A lysine stands just past a glycine and a histidine, where one helix of our target gives way to a short loop and the next helix begins. The target is a DNA-binding helix-turn-helix protein from Morganellaceae, possibly one domain of it, and the binder is a nanobody, numbered sequentially along its chain.

Target: MSSSQVILPQDLPSDLQQNQQFLYSPKKKPAANNEIWLDPLANWTKTALENNKQNLLQEVLPQIERTMLECALIHTKGHKQEAARLLGWGRNTITRKLKEFGIG

Starting nanobody: QVQLVESGGGLVQAGGSLRLSCAASGFTSYVLAMHWYRQAPGKEREWVAAIEVPGDTTHYADSVKGRFTISRDNAKNTVYLQMNSLKPEDTAVYYCNVLTVSEERDGQHYWGQGTQVTVSA

A model of the two together, with the target as the first chain:
């Protein structure tokens, strides 16, 4: 039967991978931009304070820790003690955090 | 029991498209990532694509970038591989892989049995 040489909608929405040149080399330690990830946190904090929120650290620190733990676990392919070492955590700390965050 | 059920493989002409699915069930552990691998006859199994379950960050082997898209459905624990612009070199058995972690166990990989993709010239 016929070949299905159908031209698909080829402008795939591959926006998950935006093939744009980075402004700095990703293989080098970012020097002057080490604090860029803090800008959204500062904006969140300013907005929270303007809205009279309290206990801001209790809200944000677990989110930071969970995010870093997930990244470390992915990096170590699930090797928990190596992830703990990379995060600067002791053996008992990672066990407690896994329970706290419902990871396992 | 953990079960991975792959589907969507088949025979297609070069330039065509296929969509692979892998339905994952029975997990009691935390899923960290889902992957697609492939193995052509006479070659070692090679990694194709990955999606990190937290955050949905995707990664691709250079040989498939721009042609393949990995995605998942959070509600169904299903990972997909949309394969466009297929080439004869893409002919392989495609395997789904899931990486988990739990309080009791370090990282565990689970593998499906594979689905054949054949791309004819």

Structures and outcomes here are all computed rather than measured, with changes in binding reflecting how a model rates each predicted interface.

That lysine is the target's K80. The nanobody's CDR3 loop starts out along it and the neighbouring K77, G78 and H79, while CDR1 and CDR2 meet the helix bearing R66, E70, L73 and I74. Each candidate is built on, and compared with, the best design so far.

What happens with H59T/H109Y, when neither histidine, in CDR2 or CDR3, has a steady hold on the target?

Prediction: The pair is helpful and is carried forward. Y109 rests against the target's K77, while T59 makes no lasting contact. The pose shifts, giving CDR2 contacts with T67 and C71 but costing V101 those with L73 and G78. The tyrosine ring may suit lysine's hydrocarbon stem, though neither change is tested alone.

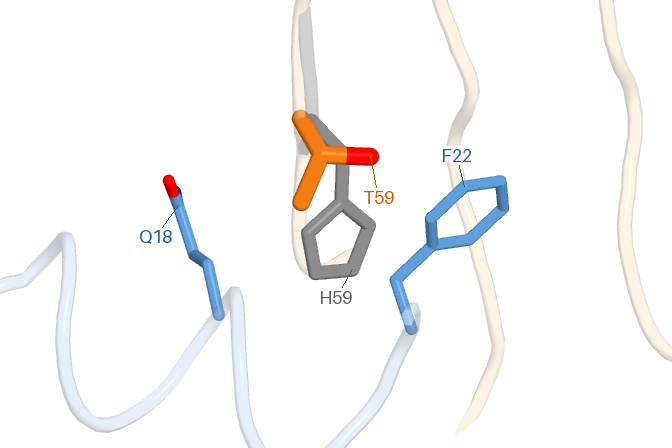
H59T near the target's Q18 and F22, the old binder overlaid on the new pose, with the old side chain gray, the new orange and target residues blue. These views use one predicted model apiece and draw its polar contacts as dashes; the text follows the consensus of the predictions, so the two can differ.

The CDR3 residue L99 leans on the target's K77. How does L99P fare?

Prediction: A large loss, with no reliable placement of the nanobody. Proline lacks both leucine's reach and a backbone NH, so it may distort the base of the loop.

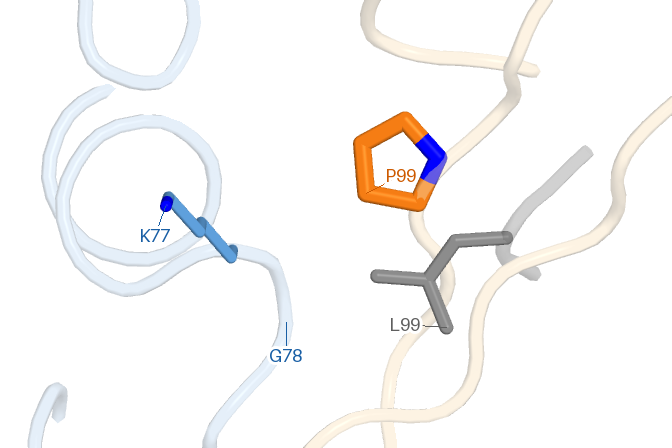
L99P beside the target's K77 and G78.

What about L99F/D106E? Besides the leucine on K77, this replaces a CDR3 aspartate that touches the target's H79 and K80 and hydrogen bonds to the K80 backbone.

Prediction: The combination is very harmful, leaving the binding mode uncertain. Glutamate's extra carbon might misplace that hydrogen bond, but this candidate cannot separate the two changes.

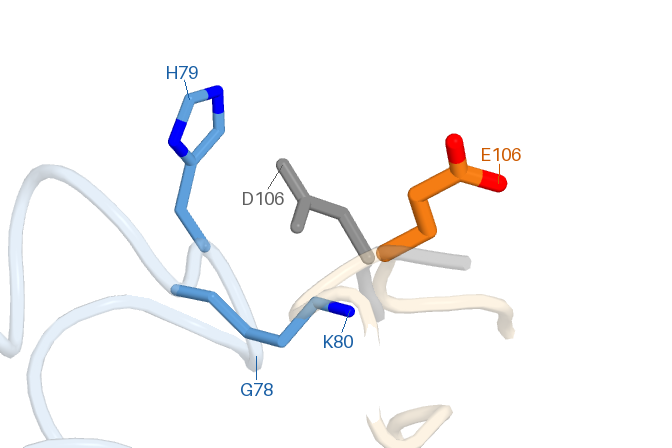
D106E, overlaid on the earlier pose, by the target's G78, H79 and K80.

In CDR3, E103 hydrogen bonds through its backbone to the target's K80. What if we shorten it and swap the leucine on K77 for tyrosine, in L99Y/E103D?

Prediction: A loss. The pose shifts, yet D103 keeps the bond, and Y99 both touches K77 and hydrogen bonds to its backbone. These contacts do not explain the decline.

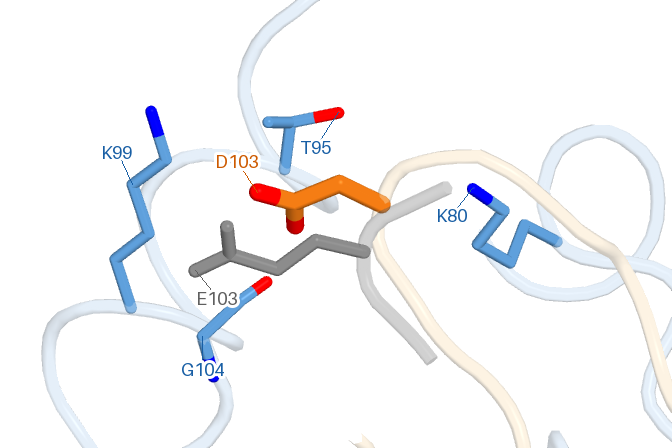
E103D among the target's K80, T95, K99 and G104.

Where does P54L/S102D lead? P54 in CDR2 sits against the target's T67, E70 and C71, and S102 in CDR3 makes a backbone hydrogen bond to K80.

Prediction: To a large loss. D102 preserves the bond, but in a shifted pose L54 misses C71 and its neighbour V53 leaves E70. Proline's compact, rigid ring may be what seats CDR2 on the helix, although the added charge could also matter.

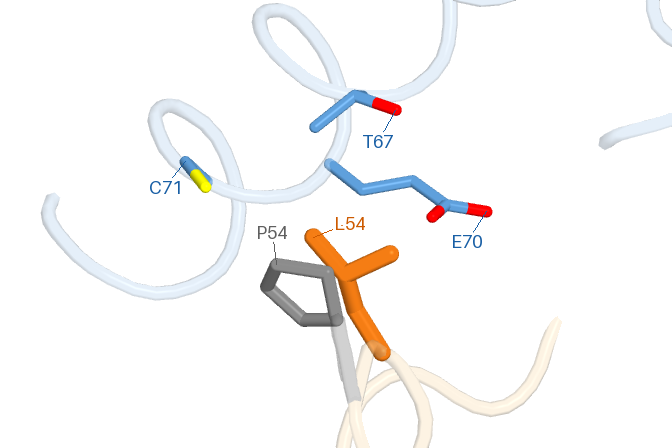
P54L, the old binder overlaid on the new pose, at the target's T67, E70 and C71.

V101, in CDR3, lies against the target's K80. What does V101Q do?

Prediction: It is strongly harmful, and the model finds no convincing pose. A longer, polar side chain probably fits poorly between the target's L73 and the stem of K80.

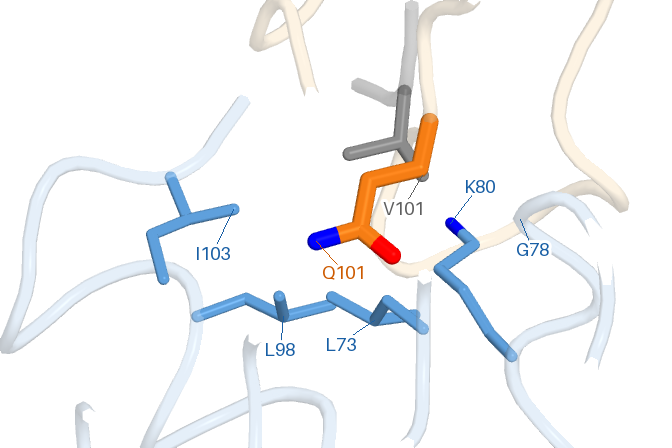
V101Q, overlaid on the earlier pose, among the target's L73, G78, K80, L98 and I103.

The binder's E103 has only its backbone bond to the target's K80. What comes of E103I?

Prediction: A gain, and we keep it. The isoleucine retains the bond and adds contact with the target's K99 and G104, while a shift returns V101 to L73 and G78. This corner seems to reward a nonpolar surface, despite the lysines nearby.

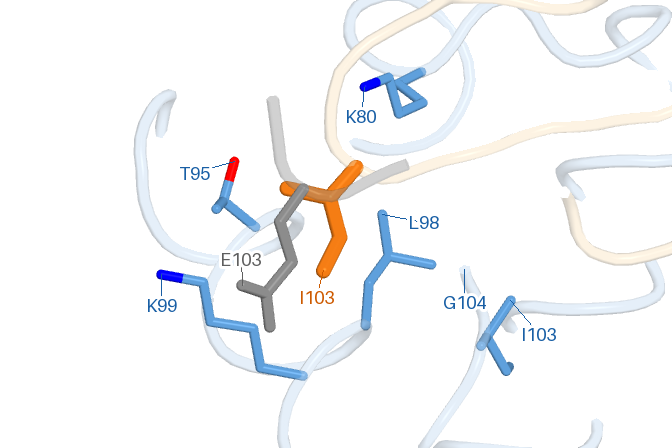
E103I among the target's K80, L98, K99 and G104.

Back at the leucine touching the target's K77, how does L99V compare?

Prediction: The change is very harmful. V99 has no steady partner, the pose moves, and V101 loses G78. Valine is presumably too short to reach the target's loop.

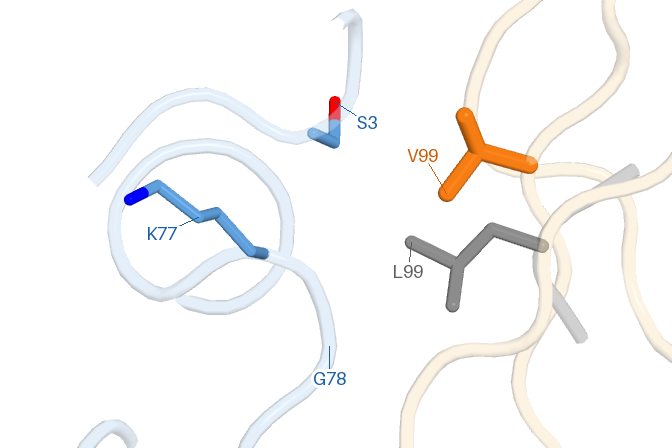
L99V near the target's K77 and G78.

L32 in CDR1 touches the target's L73, and P54 covers T67, E70 and C71. What follows from L32W/P54R?

Prediction: A large loss, without a dependable pose. Both replacements are much bulkier, and either could crowd the helix, even though arginine might in principle pair with E70.

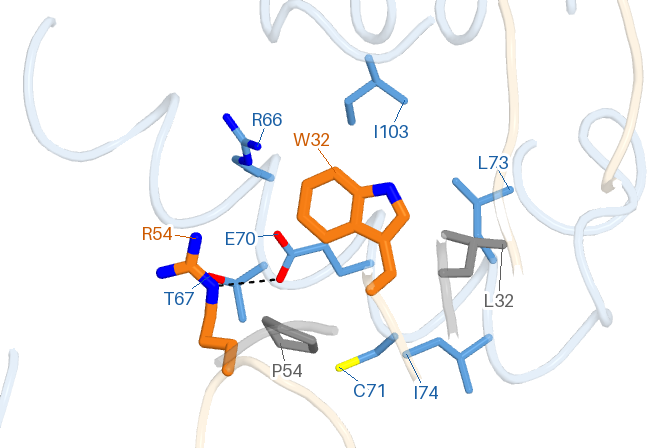
L32W/P54R along the target's T67, E70, C71, L73 and I74.

How about I103D/R105T in CDR3? The binder's I103 bonds to the target's K80 and touches K99 and G104, while R105 only grazes K80.

Prediction: The pair is harmful. D103 keeps those contacts and adds a backbone bond to G104, and T105 gains one to K80, but V101 slips off L73 and G78. The new bonds apparently do not make up for lost nonpolar packing.

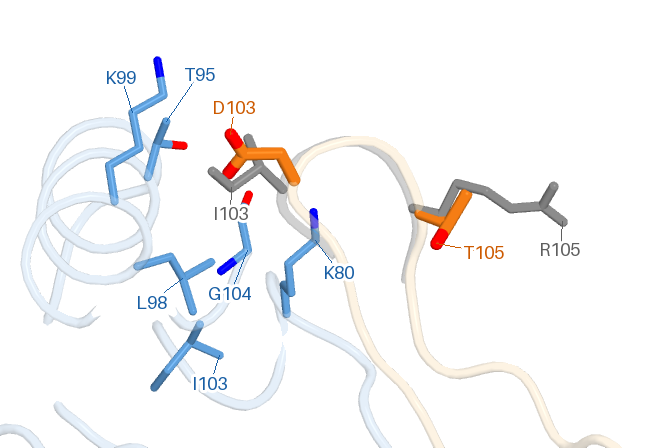
I103D/R105T by the target's K80, K99 and G104.

Suppose we make L99W/D106S, replacing the leucine on the target's K77 and the aspartate that holds H79 and the K80 backbone. What then?

Prediction: A large loss. The nanobody docks differently, with W99 on the target's R66, L69, E70 and I103, and S106 just brushing Q63 and R66. Tryptophan's bulk, the missing aspartate or both may undo the original arrangement.

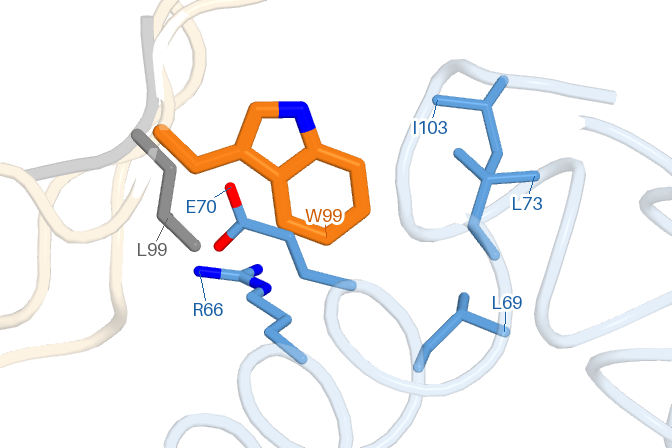
L99W, the old binder overlaid on the new pose, by the target's R66, L69, E70 and I103.

Y30 in CDR1 hydrogen bonds to the target's R66 and E70 and touches its I103, while G107 in CDR3 pairs backbone to backbone with G78. What should we expect of Y30I/G107Y?

Prediction: It is very harmful, and no pose is trustworthy. Glycine may be needed for so close a backbone approach, though the isoleucine's share is unknown.

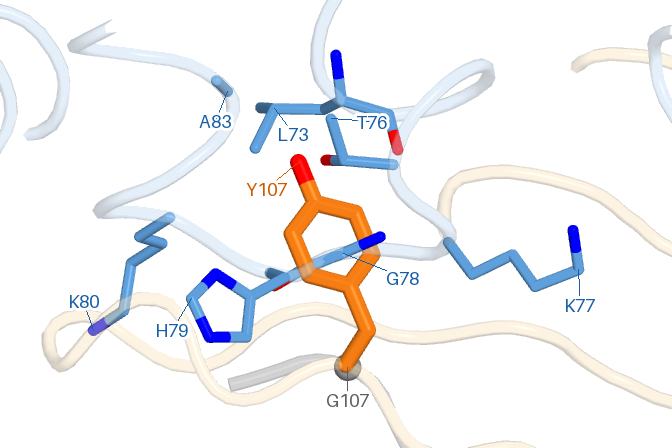
G107Y, overlaid on the earlier pose, near the target's K77, G78, H79 and K80.

P54 rests on the target's T67, E70 and C71, and V101 on L73, G78 and K80. What is the effect of P54E/V101T?

Prediction: A large loss, with the placement unresolved. Glutamate could repel the target's E70, and threonine brings a hydroxyl to a largely nonpolar contact; either might suffice.

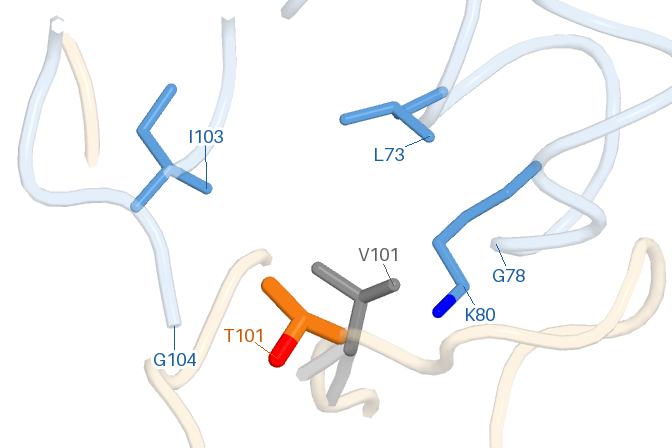
V101T, overlaid on the earlier pose, beside the target's L73, G78 and K80.

And V101A/S102I, which trims the same valine and replaces the serine whose backbone bonds to the target's K80?

Prediction: This is strongly harmful, again without a credible pose. Alanine probably leaves a gap beside L73, and the branched isoleucine may also strain the loop.

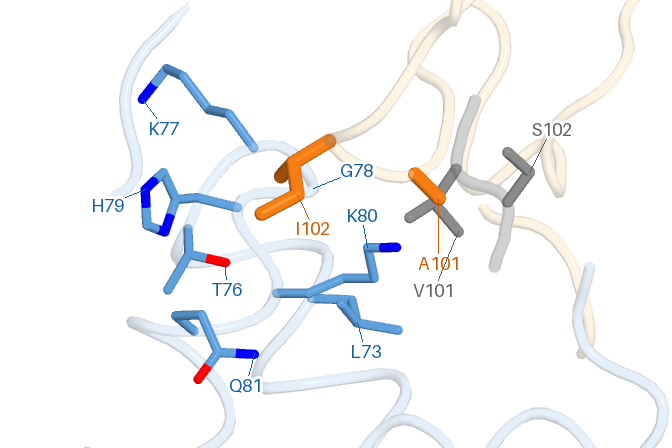
V101A/S102I, overlaid on the earlier pose, by the target's L73, G78 and K80.

What of Y30L/L99F, replacing the tyrosine that meets the target's R66, E70 and I103 along with the leucine on K77?

Prediction: A gain, and both changes stay. L30 gives up the hydrogen bonds but nestles against the target's E70 and I103, while F99 spans K77 and G78. As the pose shifts, the binder's T28 forms a backbone bond with G104, L32 reaches E70 and P54 reaches I74, though V53 leaves E70. Broader packing may explain the result. It also casts suspicion on D106E in the earlier L99F/D106E, although the rest of the design differed then.

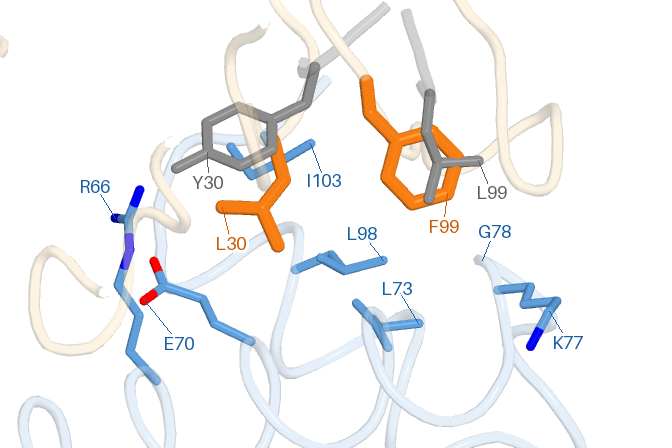
Y30L/L99F with the target's R66, E70, K77, G78 and I103.

P54 now touches the target's E70, C71 and I74, and the binder's I103 lies on L98, K99 and G104. How does P54L/I103D turn out?

Prediction: A large loss, with no assured binding mode. Each change has appeared in a losing pair before, consistent with a preference for proline at the helix and a nonpolar group near L98.

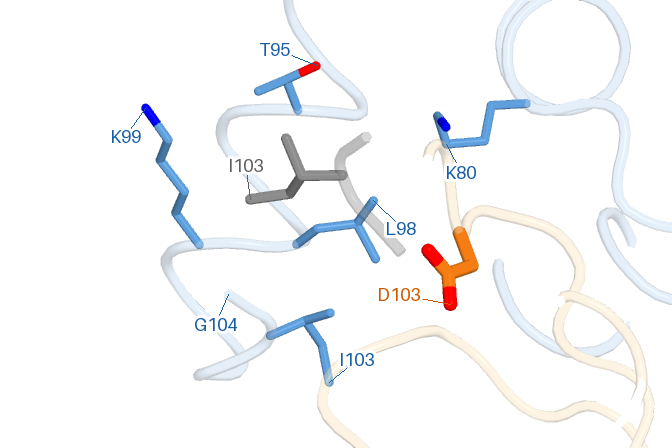
I103D, overlaid on the earlier pose, near the target's L98, K99 and G104.

L32 covers the target's E70, L73 and I74, and E52 in CDR2 also touches I74. What does L32F/E52D bring?

Prediction: The pair is very harmful, and the pose becomes uncertain. Phenylalanine may crowd the helix, or the shorter aspartate may fall short of I74.

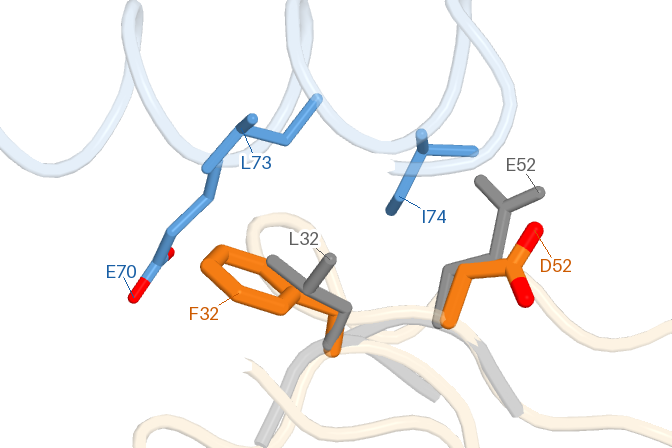
L32F/E52D, overlaid on the earlier pose, at the target's E70, L73 and I74.

The best design overall carries Y30L/H59T/L99F/E103I/H109Y. It is a large predicted gain over the start, with a confidently modelled interface.

Final nanobody: QVQLVESGGGLVQAGGSLRLSCAASGFTSLVLAMHWYRQAPGKEREWVAAIEVPGDTTTYADSVKGRFTISRDNAKNTVYLQMNSLKPEDTAVYYCNVFTVSIERDGQYYWGQGTQVTVSA

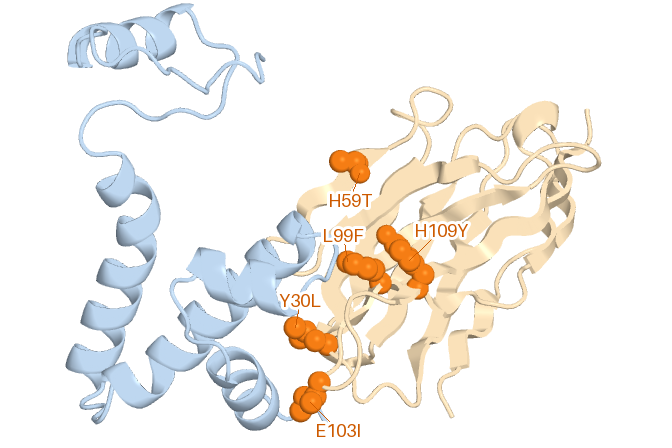
The final complex, with the target pale blue, the binder pale orange and changed side chains as orange spheres.

So what does this target want? Along its loop and K80, the predictions favor a CDR3 held by backbone hydrogen bonds from S102, R105 and G107, with D106 bonding to the K80 backbone and forming a salt bridge with its side chain. Around these they favor fitted nonpolar groups: phenylalanine at binder position 99 over K77 and G78, valine at 101 against L73, and isoleucine at 103 against L98 and K99.

On the helix from E70 to I74, they favor leucines at binder positions 30 and 32, proline at 54 and the stem of E52, with T28 bonding to the target's terminal G104.

The clearest things to avoid are proline or valine at binder position 99 and glutamine at 101. On evidence from paired changes only, the predictions also disfavor aromatic bulk at 32 or 107, aspartate at 103, and replacing P54 or D106.